User: What surface does the binder cover on this FERM domain-containing protein from unclassified Planctomycetota?
The target, possibly one domain of the protein: MVTCYHRLDNLEDLRQYVYSTLCKHSQLELGAYQMTEMTLLRGQRPCGVYFCVYGPRKMRLSAIWDSDRNLVLFYDSAGERFQKTQLASGPRLRSIAA
The starting minibinder: GKSLLEKIKEKIKKILKELGIDDDIADIALSLVEFFYKQNKGDVENDEELEERVIKEAMEALIALAEIFFDDDEYRELKERVRRAMQ

Here is the predicted structure of the unmutated complex.
């Protein structure tokens, strides 16, 4: 498992970082597979985003952005965490709209 | 009659209740069920297989999310309990 530190300015930069990280780890061609996302709500409060990419043979890759800790956790198709990224600056959840 | 999605939600509600998962975390799990259902329903025609996949994917995602919500000891215990419940 790899621990990284990163700076991101907005949600779109976060999406692109997550997408490229998942694709590079699993050797997926960028642009060939789509990433979907779901805002995580505790009650009515947004607390993060769950990201998902289905690759070939429906293998599922995922990542979780914890907006409270500003931390991104990345999971391979076996469900094992392979990377943790601490964001020094990141998007604000209010831009996600809940 | 109940839709397949509603039957899946009812099944996962029972599992989560047996595990003692609080309501706001259970609501995330139900949202994950709907999220994975929508992504898989076009690819899986057998209702039993679709149900099984959606529940598996939702519970796997919930285990990953538990790392955010719980300390290390609670996370390890929950992870094992969920895996046993899914067998």
């Amino acid at each position: 498992m790899v621990t990284c530190y990163h700076r991101l300015d907005n949600l779109e930069d976060l999406r692109q970082y997550v997408y490229s990280t998942l694709c590079k780890h699993s050797q997926l061609e960028l642009g060939a597979y789509q990433m979907t996302e779901m805002t995580l709500l505790r009650g009515q409060r947004p607390c993060g985003v769950y990201f998902c990419v289905y690759g070939p043979r429906k293998m599922r890759l995922s990542a979780i952005w914890d907006s409270d800790r500003n931390l991104v956790l990345f999971y391979d198709s076996a469900g094992e965490r392979f990377q943790k990224t601490q964001l020094a600056s990141g998007p604000r959840l209010r831009s996600i709209a809940a | 009659g109940k839709s397949l999605l509603e039957k899946i939600k009812e099944k996962i509600k029972k599992i989560l209740k047996e595990l003692g998962i609080d309501d706001d975390i259970a609501d995330i799990a139900l949202s994950l069920v709907e999220f994975f259902y929508k992504q898989n329903k076009g690819d899986v025609e057998n209702d039993e297989e679709l149900e099984e996949r959606v529940i598996k994917e939702a519970m796997e995602a919930l285990i990953a999310l538990a790392e955010i919500f719980f300390d290390d000891d609670e996370y390890r215990e929950l992870k094992e309990r969920v895996r046993r419940a899914m067998q």

Advisor: It covers a face of strands and their loops, with target M38, Y50 and I64 in the middle and R42, K58 and R60 toward the edges. Binder helices 2 and 3 lie across it. All structures and outcomes here are computed, with no experiment to confirm them. Each trial swaps binder residues in the reference, the best design so far.

User: Binder D24 forms a salt bridge with target R42, and A61 rests on target Y50. How does D24->S/A61->L change predicted binding?

Advisor: It erodes it sharply. Serine loses the bridge. Leucine adds target I64, but helix 2 sheds contacts, perhaps pushed away by the extra bulk. The starting design remains the reference.

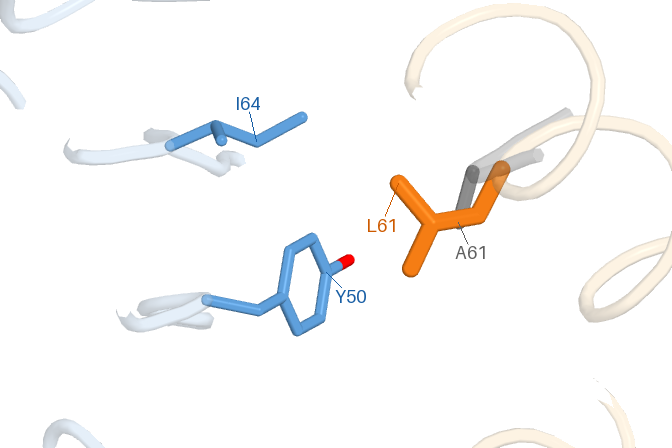
A61->L beside target Y50 and I64, with the old side chain gray, the new one orange and the target blue. The close-ups each come from a single predicted structure, whose polar contacts are dashed; the description keeps to bonds found in a majority of the models.

User: Binder F35 spans target T36, E37, M38, Y50 and C52, while F69 lies against target R42. Which way does predicted affinity move with F35->I/F69->L?

Advisor: Far downward. Isoleucine keeps only M38, and leucine hardly reaches R42. Smaller aliphatic groups probably cannot cover what the flat rings do.

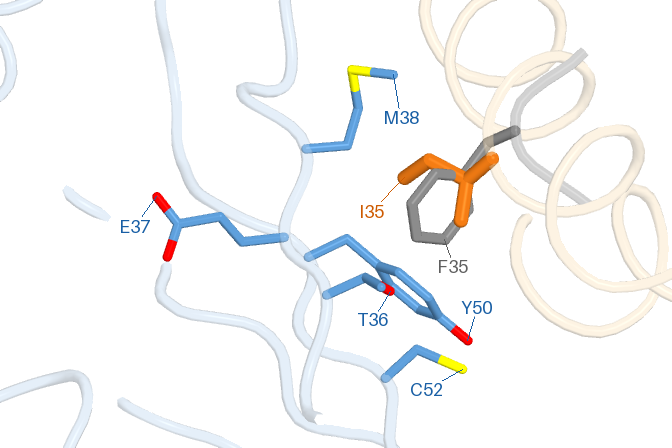
F35->I with target T36, E37, M38, Y50 and C52.

User: Binder E60 pairs with target R60, and L65 sits against target L40 and I64. What happens with E60->D/L65->D?

Advisor: Predicted binding gets much weaker. D60 falls short of the bridge, and D65 retains only I64. Putting a charge on that greasy patch is likely costly.

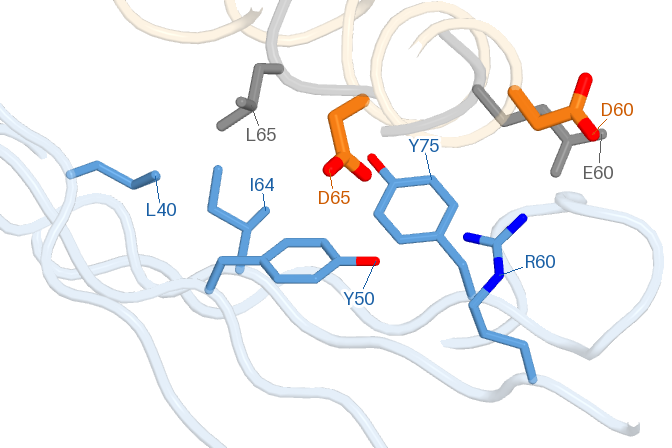
E60->D/L65->D with target L40, Y50, R60, I64 and Y75.

User: Back to binder F35, on the target's M38 and Y50 patch, and F69, on its R42. How does F35->N/F69->D affect binding?

Advisor: It badly erodes predicted binding. The binder finds no reliable placement, so there are no contacts to interpret. At least one ring seems important.

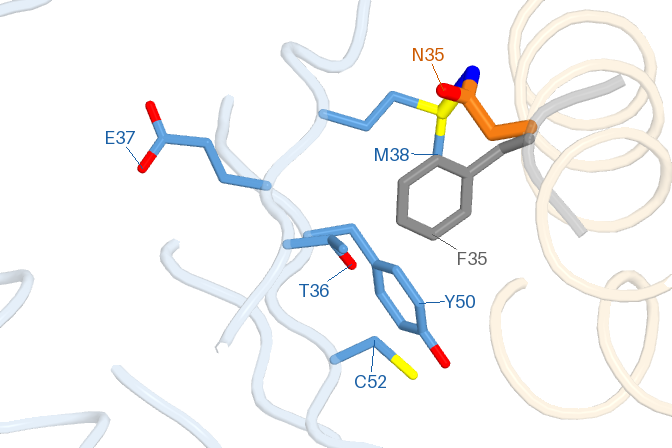
F35->N with target T36, E37, M38, Y50 and C52.

User: Binder F36 touches target Y50 and R60, E57 bonds to target Y54 and R60, and I68 meets target I64, D66 and R69. Where does affinity go with F36->Y/E57->D/I68->V?

Advisor: Downward, in the prediction. Tyrosine adds hydrogen bonds to Y50 and R60, but D57 stops packing against Y54 and valine loses the backbone bond to R69. No single swap can be blamed.

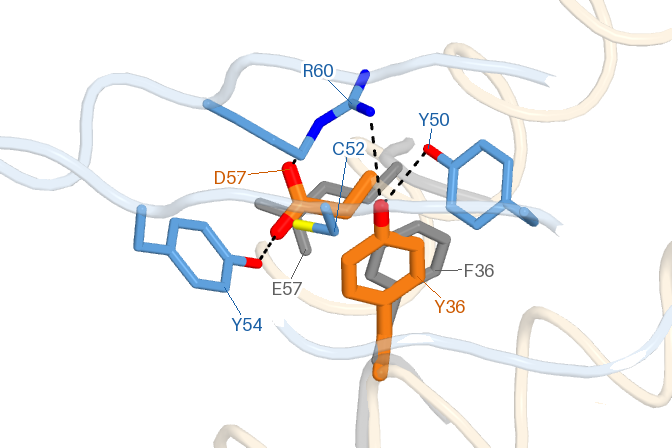
F36->Y/E57->D with target Y50, C52, Y54 and R60.

User: Binder I28 leans on target L41, and E57 again holds Y54 and R60. What if we go with I28->M/E57->D?

Advisor: Predicted binding improves, and this becomes the reference. Methionine reaches both L41 and target R42, while aspartate keeps the hydrogen bond and salt bridge. The longer, flexible M28 may explain the gain, though it is not tested alone.

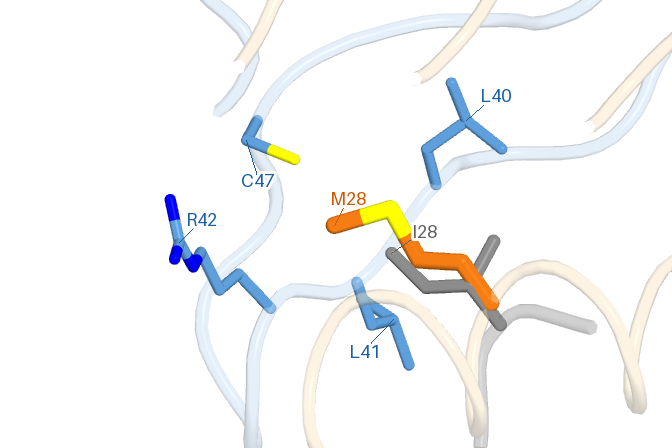
I28->M with target L40, L41, R42 and C47.

User: Binder Q39 hydrogen-bonds to target T36, A61 touches target Y50, and I68 contacts target I64, D66, R69 and L73. What does Q39->L/A61->G/I68->V do?

Advisor: It weakens predicted binding. Leucine gives up the hydrogen bond, glycine nearly leaves Y50, and valine keeps the same partners. Glycine may also loosen the helix.

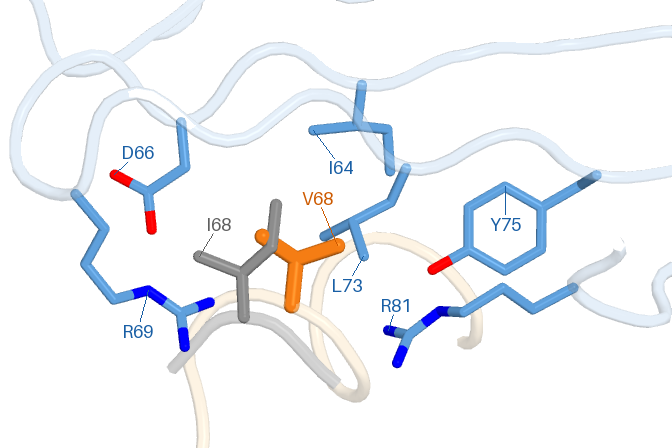
I68->V with target I64, D66, R69, L73, Y75 and R81.

User: Binder S31 touches target M38, and loop residue N46 has no lasting contact. Which way does affinity move with S31->N/N46->D?

Advisor: It stays about level in the prediction, so the reference stands. Asparagine still touches M38, and D46 stays clear of the target.

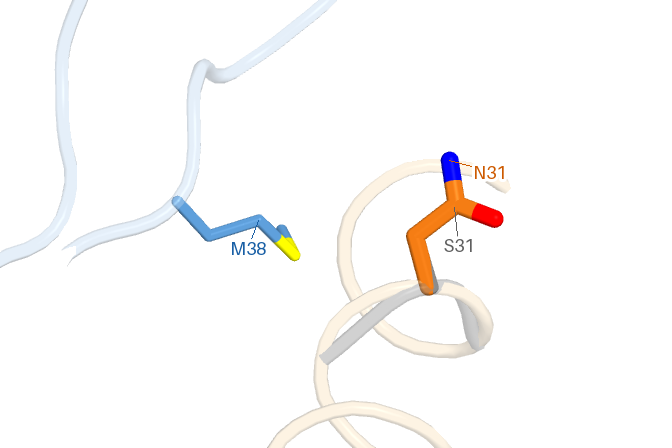
S31->N beside target M38.

User: Neither binder D43 nor N46 holds the target steadily in the reference. What happens with D43->S/N46->D?

Advisor: Little; predicted binding is roughly unchanged. Neither new residue engages the target, which probably explains it.

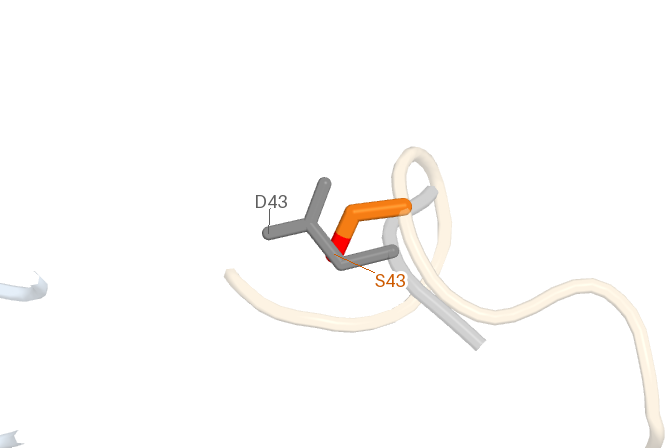
D43->S, with no target residue near enough to draw.

User: Binder F36 now touches only target Y50, and Q39 meets target T36 and Y54. How does F36->Y/Q39->L change binding?

Advisor: It leaves predicted binding about as is. Tyrosine hydrogen-bonds to target Y50 and R60 and adds C52 and Y54. Losing Q39's hydrogen bond and binder E60's bridge to R60 may offset that.

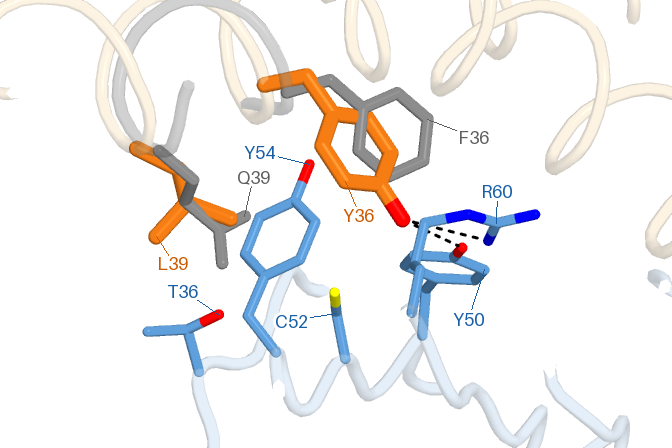
F36->Y/Q39->L with target T36, Y50, C52, Y54 and R60.

User: With binder F36 on target Y50 and D43 free, where does F36->Y/D43->S take affinity?

Advisor: Essentially nowhere, by the prediction. Tyrosine makes the same bonds and binder E60 again loses its bridge, suggesting a trade at target R60. Serine stays unengaged.

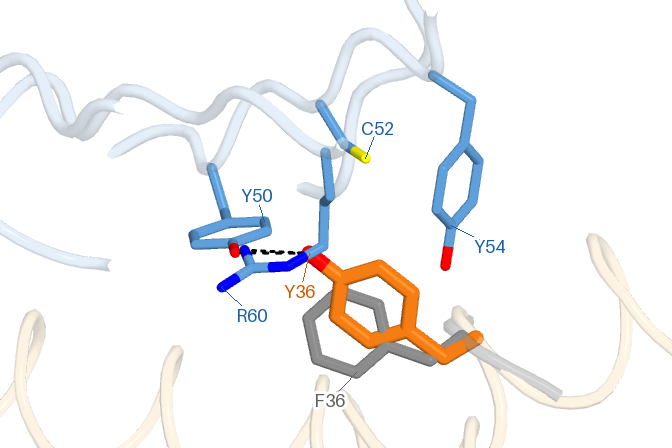
F36->Y with target Y50, C52, Y54 and R60.

User: Binder F36 sits on target Y50, Q39 on target T36 and Y54, and loop residue V44 has no steady partner. What happens with F36->Y/Q39->L/V44->F?

Advisor: Predicted binding improves, and all three swaps enter the reference. F44 lies against target K58, which also gains a hydrogen bond from binder N40 and a salt bridge from D43. The other two swaps together are neutral, so V44->F makes the difference here, probably by covering the lysine's hydrocarbon stem and settling the loop.

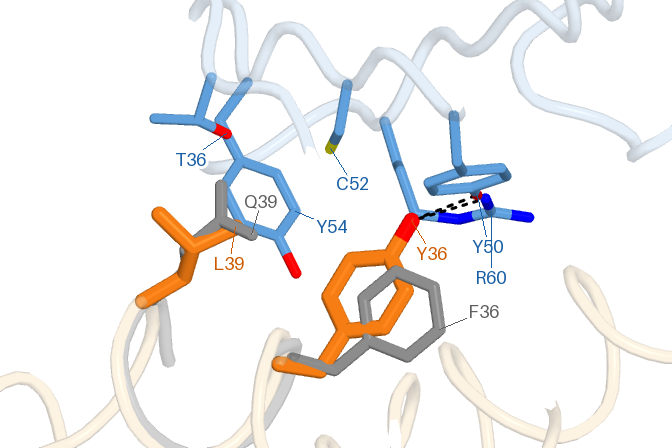
F36->Y/Q39->L with target T36, Y50, C52, Y54 and R60.

User: Binder R53 touches target Y54 and the K58 backbone, D57 bonds to target Y54 and R60, and A64 meets target I64 and Y75. How does R53->Y/D57->F/A64->E affect binding?

Advisor: It erodes predicted binding. Both rings touch K58, and E64 bonds to target R60 and S62. That apparently fails to repay the polar bonds lost from binder R53 and D57.

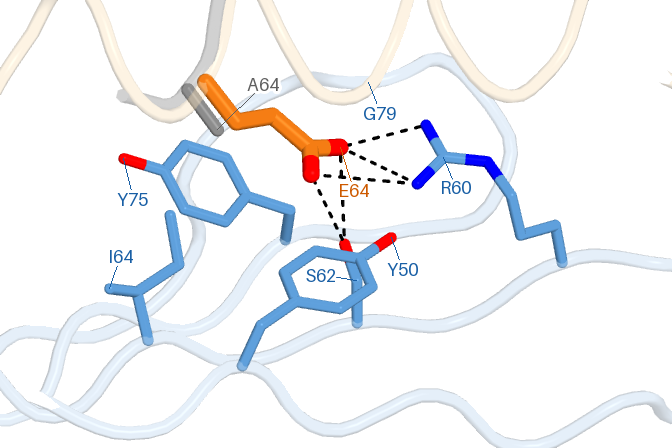
A64->E with target Y50, R60, S62, I64, Y75 and G79.

User: Binder L32 covers target M38 and Y50, Y36 bonds to target Y50 and R60, and R83 holds target A78, G79 and E80. Which way does affinity move with L32->I/Y36->F/R83->F?

Advisor: The prediction moves downward. Isoleucine loses Y50, F36 cannot make the hydroxyl's bonds, and F83 lets go of the target loop. Any of these could contribute.

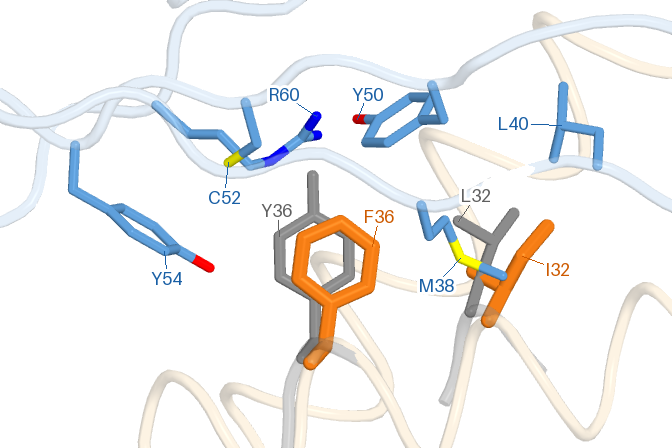
L32->I/Y36->F with target M38, L40, Y50, C52, Y54 and R60.

User: Binder S31 touches target M38, and Y36 spans target Y50, C52, Y54 and R60. What happens with S31->T/Y36->T?

Advisor: Binding is predicted to weaken. Binder T31 keeps M38, but the threonine at 36 only grazes Y54. A hydroxyl without the ring's reach seems insufficient.

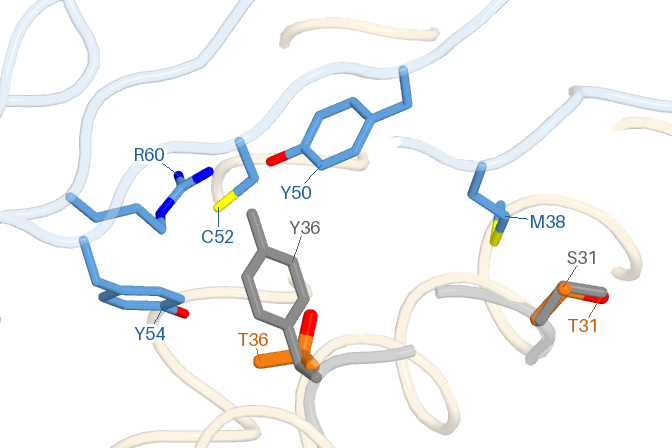
S31->T/Y36->T with target M38, Y50, C52, Y54 and R60.

User: Binder F35 covers the target's M38 and Y50 patch, L39 touches target T36 and Y54, and D57 bonds to target Y54 and R60. What does F35->Y/L39->M/D57->R do?

Advisor: It greatly erodes predicted binding. Tyrosine gains a hydrogen bond to T36 but loses target E37, and methionine keeps leucine's partners. Arginine puts a positive charge beside R60, making repulsion a likely cause.

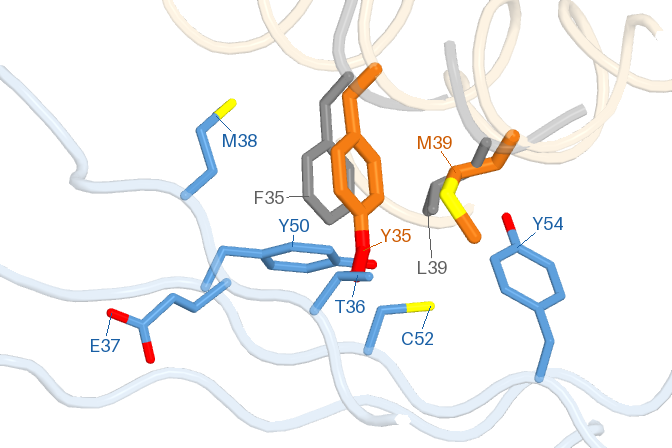
F35->Y/L39->M with target T36, E37, M38, Y50, C52 and Y54.

User: Which design is best overall?

Advisor: The one carrying I28->M/F36->Y/Q39->L/V44->F/E57->D, with a confidently modelled interface and far better predicted binding than the start.
Its sequence: GKSLLEKIKEKIKKILKELGIDDDIADMALSLVEFYYKLNKGDFENDEELEERVIKDAMEALIALAEIFFDDDEYRELKERVRRAMQ

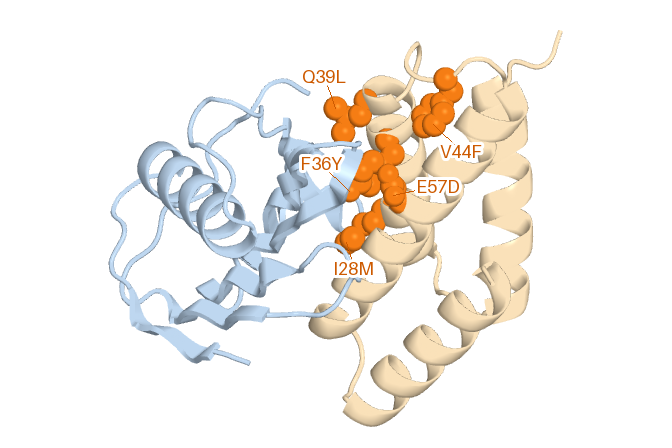
The final complex, with the target pale blue, the binder pale orange and the changed side chains as orange spheres.

User: So what does this target want from a binder?

Advisor: The predictions favor a hydrophobic center: binder L32, F35 and an aromatic residue at 36 over target M38 and Y50, a small A61 beside them, and L65 and I68 around target I64. At the edges, they favor binder D24, M28 and F69 at target R42, F44 on target K58, and an acid at 57 facing target R60. Binder positions 31, 43 and 46 appear tolerant.

Most of this evidence comes from combined swaps, but the predictions argue against losing the binder's rings at 35, 36 or 69, burying a charge at 65, replacing alanine at 61 with leucine or glycine, and placing a positive charge opposite target R60.